# An antibody Fv against a helix-turn-helix protein

The binder covered a basic patch on a helix-turn-helix family protein: the face of a helix and the loops at either end, where arginine and lysine projected among smaller polar side chains.

Target sequence: MNQEELAIYVGNQIKEHREKRGLTQQGLADKLNVSRQAVSRYEKGLRKANQDTLFELSHILKCSINDFFPKEESTEEPQTLAAHLEGELKQEDVDYIMSLIDRFKKEDK

Starting Fv: VH: EVQLVESGGGLVQPGGSLRLSCAASEFTISKYDMSWVRQAPGKGLEWVSVIDDDGDTLYADSVKGRFTISRDSSKNTLYLQMNSLRAEDTAVYYCARDEKTGEIKYWGQGTLVTVSS VL: DIQMTQPPSPLFASVGDRVTITCRASQSIEEWLAWYQQKPGKAPKLLIYKADTLESGVPSRFSGSGSETEFTLTISSLQPDDFATYYCQQDHDDPNTFGQGTKVEIK

All structures and binding effects here were computed estimates, which only experiments could confirm. Numbering is sequential along each chain, with H: and L: marking the binder's heavy and light chains and no prefix marking the target. Each variant was compared with the parent sequence, the best design up to that point.

## The acidic loops facing Arg36, Arg41 and Arg47

The first variant changed L:Asp91 to Gly and L:Asp94 to Leu, both in CDR-L3. L:Asp91 had formed a salt bridge with Arg36 and hydrogen-bonded through its backbone to Arg36 and Gln37, while L:Asp94 had packed and paired with Arg41. Carrying these changes, the binder was predicted to attach less firmly. No reliable bound structure emerged. Removing acids from a basic surface may have been costly, but neither change could be blamed alone.

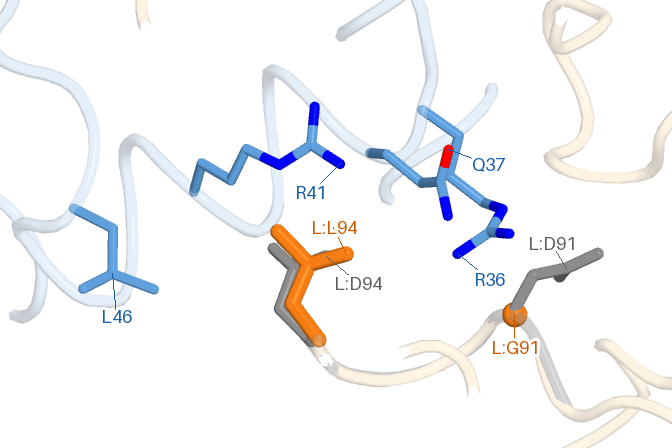
L:Asp91 to Gly and L:Asp94 to Leu on the parent's pose near Arg36, Gln37 and Arg41, with old side chains gray, new ones orange and target residues blue. Dashes in these pictures mark polar contacts in a single prediction; the description keeps to bonds found in a majority of the models.

Next came H:Asp33 to Asn in CDR-H1 and H:Asp52 to Gln in CDR-H2. The former had bonded to Ser35 and Arg41, and the latter had packed against Arg47 in a salt bridge. Upon these changes, the modelled complex formed about as readily. H:Asn33 only grazed the target, but H:Gln52 packed and hydrogen-bonded with Arg41. New packing on Leu46 may also have helped offset the lost charges and lost hydrogen bonds to Gln37. The parent sequence was kept.

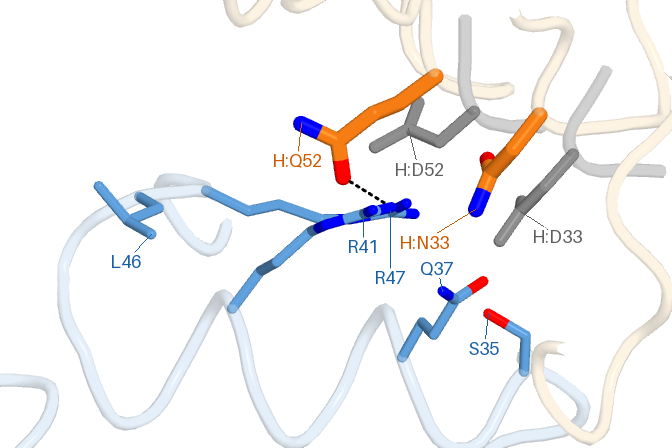
H:Asp33 to Asn and H:Asp52 to Gln near Ser35, Arg41 and Arg47.

Another variant combined H:Leu58 to Met in CDR-H2 with H:Lys100 to Asp in CDR-H3. The leucine had rested on Arg41; the lysine had lain against Ser35, with a backbone hydrogen bond to Arg36. This variant probably bound worse, according to the prediction. It could not be placed with confidence, leaving the cause unclear, but extra negative charge was evidently no guarantee of improvement.

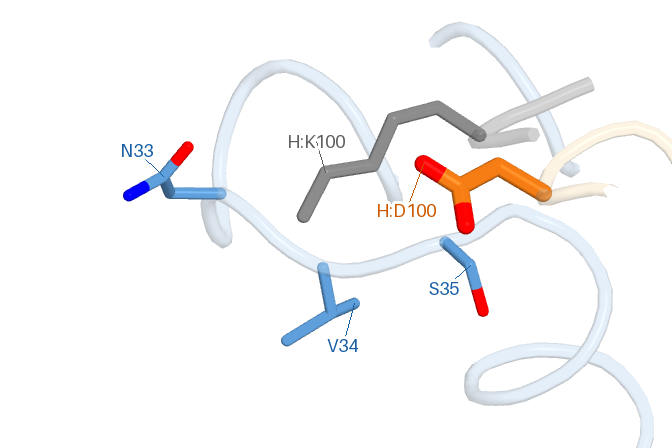
H:Lys100 to Asp near Asn33, Val34 and Ser35.

H:Asp33 to Gly and H:Leu58 to Ala then altered the residues that had met Arg41 by charge and by packing, respectively. The model suggested that this variant bound less strongly than the parent sequence. Its pose was uncertain. Trimming both side chains plausibly left Arg41 with too little support.

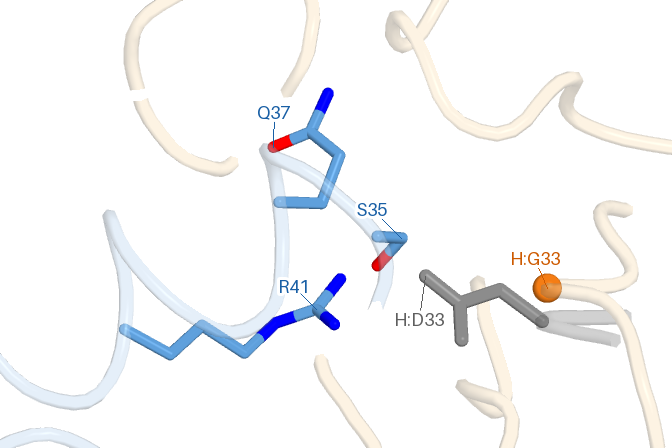
H:Asp33 to Gly near Ser35, Gln37 and Arg41.

H:Asp52 to Glu lengthened the acid paired with Arg47, while L:Trp32 to Phe shrank the CDR-L1 ring lying on Arg36. With these changes, the binder was expected to attach more firmly, and it became the parent sequence. H:Glu52 kept the Arg47 salt bridge and also packed and paired with Arg41, while L:Phe32 still covered Arg36. The L:His92 backbone gained a hydrogen bond to Lys44, and L:Asp91 lost its bond to Gln37. The glutamate's reach was a likely explanation, though it was not tested alone.

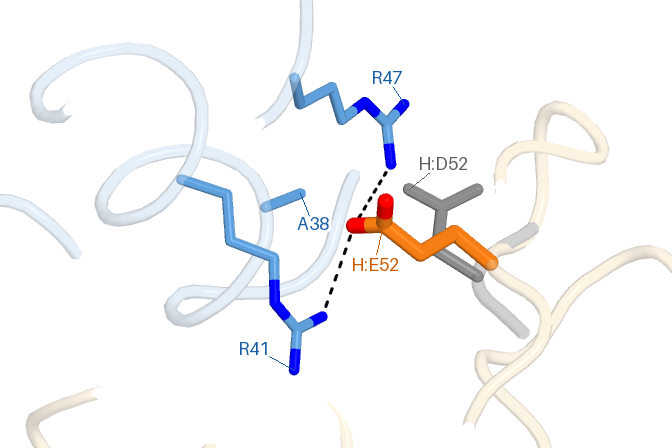
H:Asp52 to Glu near Ala38, Arg41 and Arg47.

## The light chain around Arg36 and Gln37

L:Phe32 to Leu and L:Asp91 to Asn replaced the ring packed on Arg36 and the acid paired with it. Upon these changes, the complex was predicted to form far less readily. No dependable pose was found. Arginine's flat, charged tip favors aromatic rings as well as carboxylates, and withdrawing both together may have been too much.

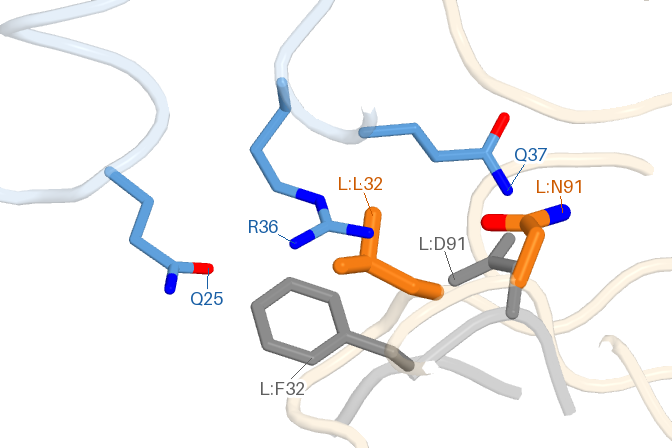
L:Phe32 to Leu and L:Asp91 to Asn near Arg36 and Gln37.

L:Asp91 to Trp, made alone, altered the same Arg36 salt-bridge partner. In the model, this variant probably bound better, and it was carried forward. The tryptophan kept the backbone hydrogen bond to Arg36 and packed on Gln37. Elsewhere, H:Asp56 reached Arg47 and the Lys48 backbone, and H:Leu58 met Leu46, while hydrogen bonds from H:Asp33, H:Lys100 and L:His92 disappeared. The salt bridge was thus dispensable, perhaps because the broad indole offered packing that glycine and asparagine could not.

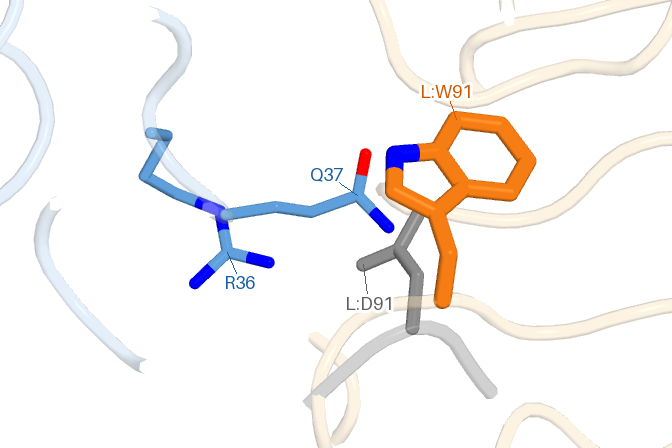
L:Asp91 to Trp near Arg36 and Gln37.

## CDR-H2 and the Leu46 loop

H:Val50 to Ile and H:Leu58 to Met followed. The valine had only brushed Arg41, whereas the leucine had packed on Arg41 and Leu46. The computed binding was far weaker than that of the parent sequence. H:Ile50 remained peripheral, H:Met58 kept Arg41 but lost Leu46, and H:Asp56 let go of Arg47 and Lys48. Either change might have disturbed the fit along this loop.

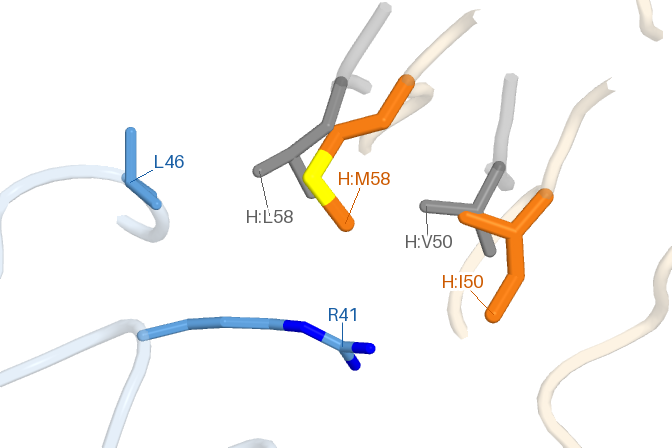
H:Val50 to Ile and H:Leu58 to Met near Arg41 and Leu46.

The next variant changed H:Asp56 to Asn and returned L:Phe32 to Trp. The aspartate had lain on Arg47 and hydrogen-bonded to the Lys48 backbone; the phenylalanine had covered Arg36. Carrying this pair, the binder was predicted to attach more firmly, and it became the parent sequence. H:Asn56 stayed on Arg47 but bonded to the Leu46 backbone instead, and L:Trp32 packed on Arg36. An amide can donate to a backbone carbonyl, and a larger ring can cover more of an arginine, so either could have contributed.

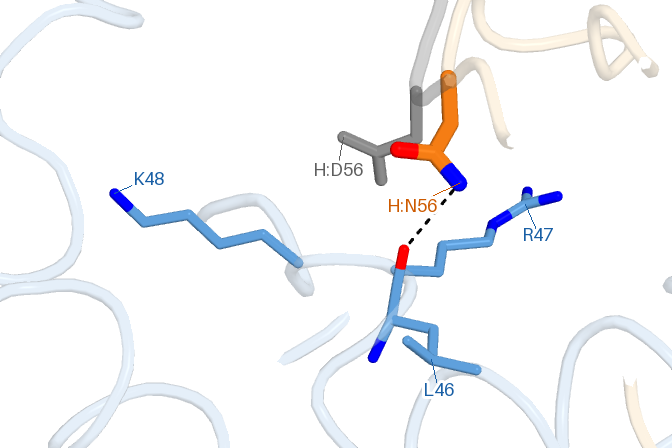
H:Asp56 to Asn near Leu46, Arg47 and Lys48.

## Around Arg41 and Gln37

H:Val50 to Phe and, in CDR-H3, H:Gly102 to Arg enlarged residues that had scarcely reached Arg41 and Gln37, respectively. Upon these changes, the modelled complex formed much less readily. Without a trustworthy pose, crowding and added positive charge remained only possible causes.

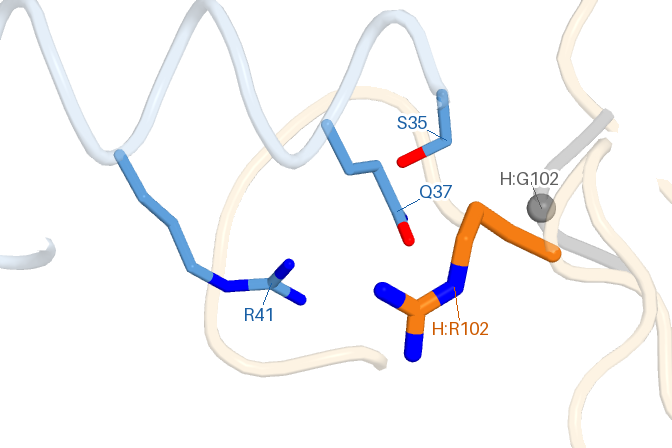
H:Gly102 to Arg near Ser35, Gln37 and Arg41.

H:Asn56 to Met and L:Asp94 to Tyr replaced the amide bonded to the Leu46 backbone and an acid paired with Arg41. This variant probably bound far worse, by the computed estimate. H:Met56 made only glancing contact, and L:Tyr94 packed on Gln37 and Arg41 with no charge to offer. H:Asp33 also lost its Arg41 salt bridge. New contacts at Asn33, Val34 and Gln37 apparently could not repay these polar losses.

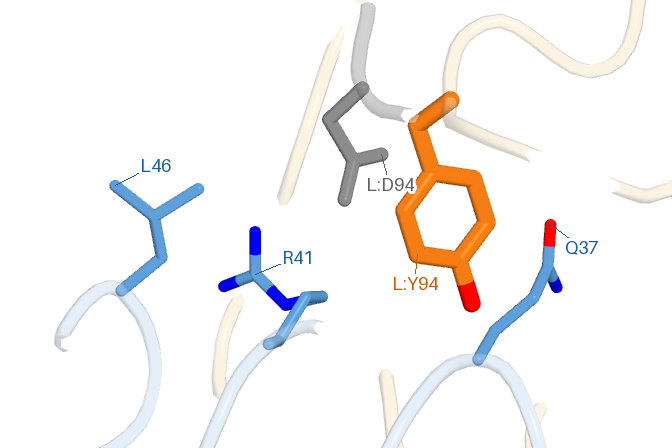
L:Asp94 to Tyr near Gln37, Arg41 and Leu46.

H:Leu58 to Lys, on its own, replaced the side chain packed on Arg41 and Leu46. The prediction indicated much weaker binding than for the parent sequence. The lysine packed on Leu46 and hydrogen-bonded to its backbone but left Arg41, while H:Asn56 lost its packing on Arg47 and L:Asp94 its packing on Arg41. A flexible, positive side chain seemed a poor replacement for leucine beside an arginine.

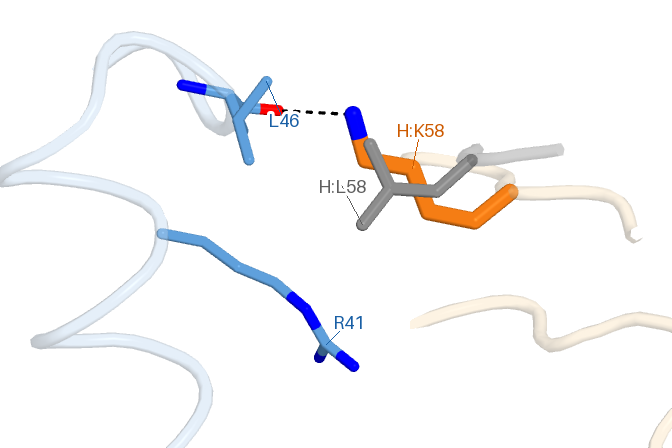
H:Leu58 to Lys near Arg41 and Leu46.

H:Asp33 to Glu and L:His92 to Tyr changed a salt-bridge partner of Arg41 and a residue whose backbone bonded to Arg36. With both, the binder was expected to attach about as firmly, and the parent sequence stayed. Those interactions survived, and H:Glu33 added a hydrogen bond to Ser35. The tolerance probably reflected the conserved charge and a backbone bond that depended little on the side chain.

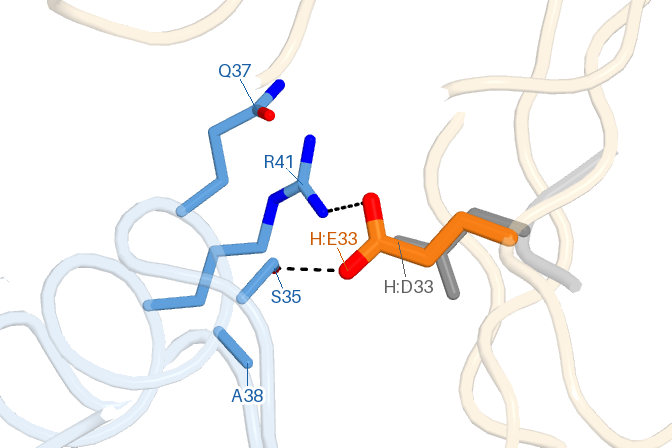
H:Asp33 to Glu near Ser35, Gln37 and Arg41.

H:Glu52 to Asp shortened the acid spanning Arg41 and Arg47, and H:Leu58 to Tyr enlarged the residue on Arg41 and Leu46. Upon these changes, the complex was predicted to form less readily. H:Tyr58 kept that packing and bonded to the Leu46 backbone, but H:Asp52 paired only with Arg47. H:Asn56 lost its contacts, and H:Asp54 its Arg47 salt bridge. The shorter reach, displacement by the tyrosine, or both could have been responsible.

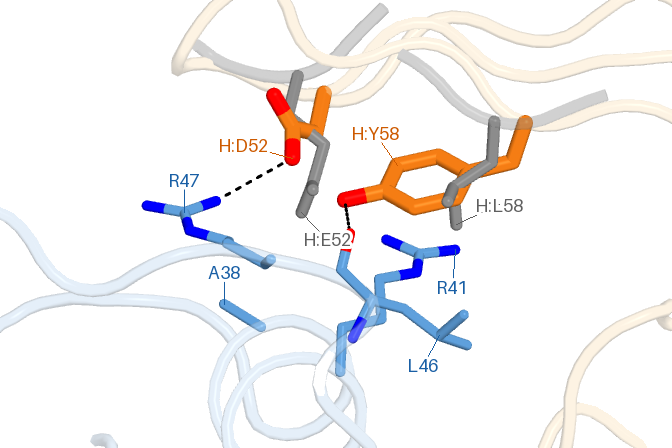
H:Glu52 to Asp and H:Leu58 to Tyr near Arg41, Leu46 and Arg47.

H:Gly102 to Arg was also paired with L:Asn96 to Glu; both old residues had merely skimmed Gln37. The model made this variant a far worse binder. H:Arg102 packed on Ser35 and Gln37 but brought its charge close to Arg41, and L:Glu96 hardly engaged the target. Repulsion would fit both variants carrying this arginine, although neither isolated it.

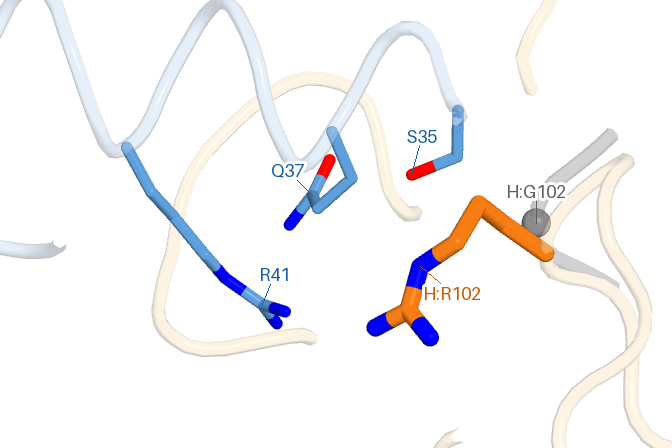
H:Gly102 to Arg near Ser35, Gln37 and Arg41.

## What the target wants from a binder

The best design carried H:Asp52 to Glu, H:Asp56 to Asn and L:Asp91 to Trp, with L:Trp32 restored. It was predicted to bind far better than the start, with a confidently modelled interface.

Final Fv: VH: EVQLVESGGGLVQPGGSLRLSCAASEFTISKYDMSWVRQAPGKGLEWVSVIEDDGNTLYADSVKGRFTISRDSSKNTLYLQMNSLRAEDTAVYYCARDEKTGEIKYWGQGTLVTVSS VL: DIQMTQPPSPLFASVGDRVTITCRASQSIEEWLAWYQQKPGKAPKLLIYKADTLESGVPSRFSGSGSETEFTLTISSLQPDDFATYYCQQWHDDPNTFGQGTKVEIK

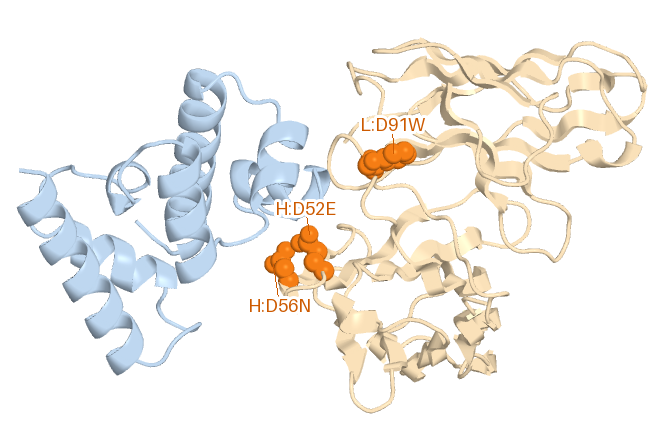
The whole final complex, with the target pale blue, the binder pale orange and side chains that differ from the start as orange spheres.

The predictions favored acids around Arg41 and Arg47: H:Asp33 (or Glu) and L:Asp94 at Arg41, H:Asp53 and H:Asp54 at Arg47, and H:Glu52 reaching both. L:Asp93 paired with Lys44. At Arg36 and Gln37 they favored aromatic packing from L:Trp32 and L:Trp91, supported by backbone hydrogen bonds from L:Trp91 and L:His92. The Leu46 loop suited a small amide at H:56 and leucine at H:58.

The predictions argued against positive charge near Arg41, at H:58 or H:102. Every variant that replaced H:Leu58 or L:Asp94, or enlarged H:Val50, also fared worse, although most of that evidence came from paired changes.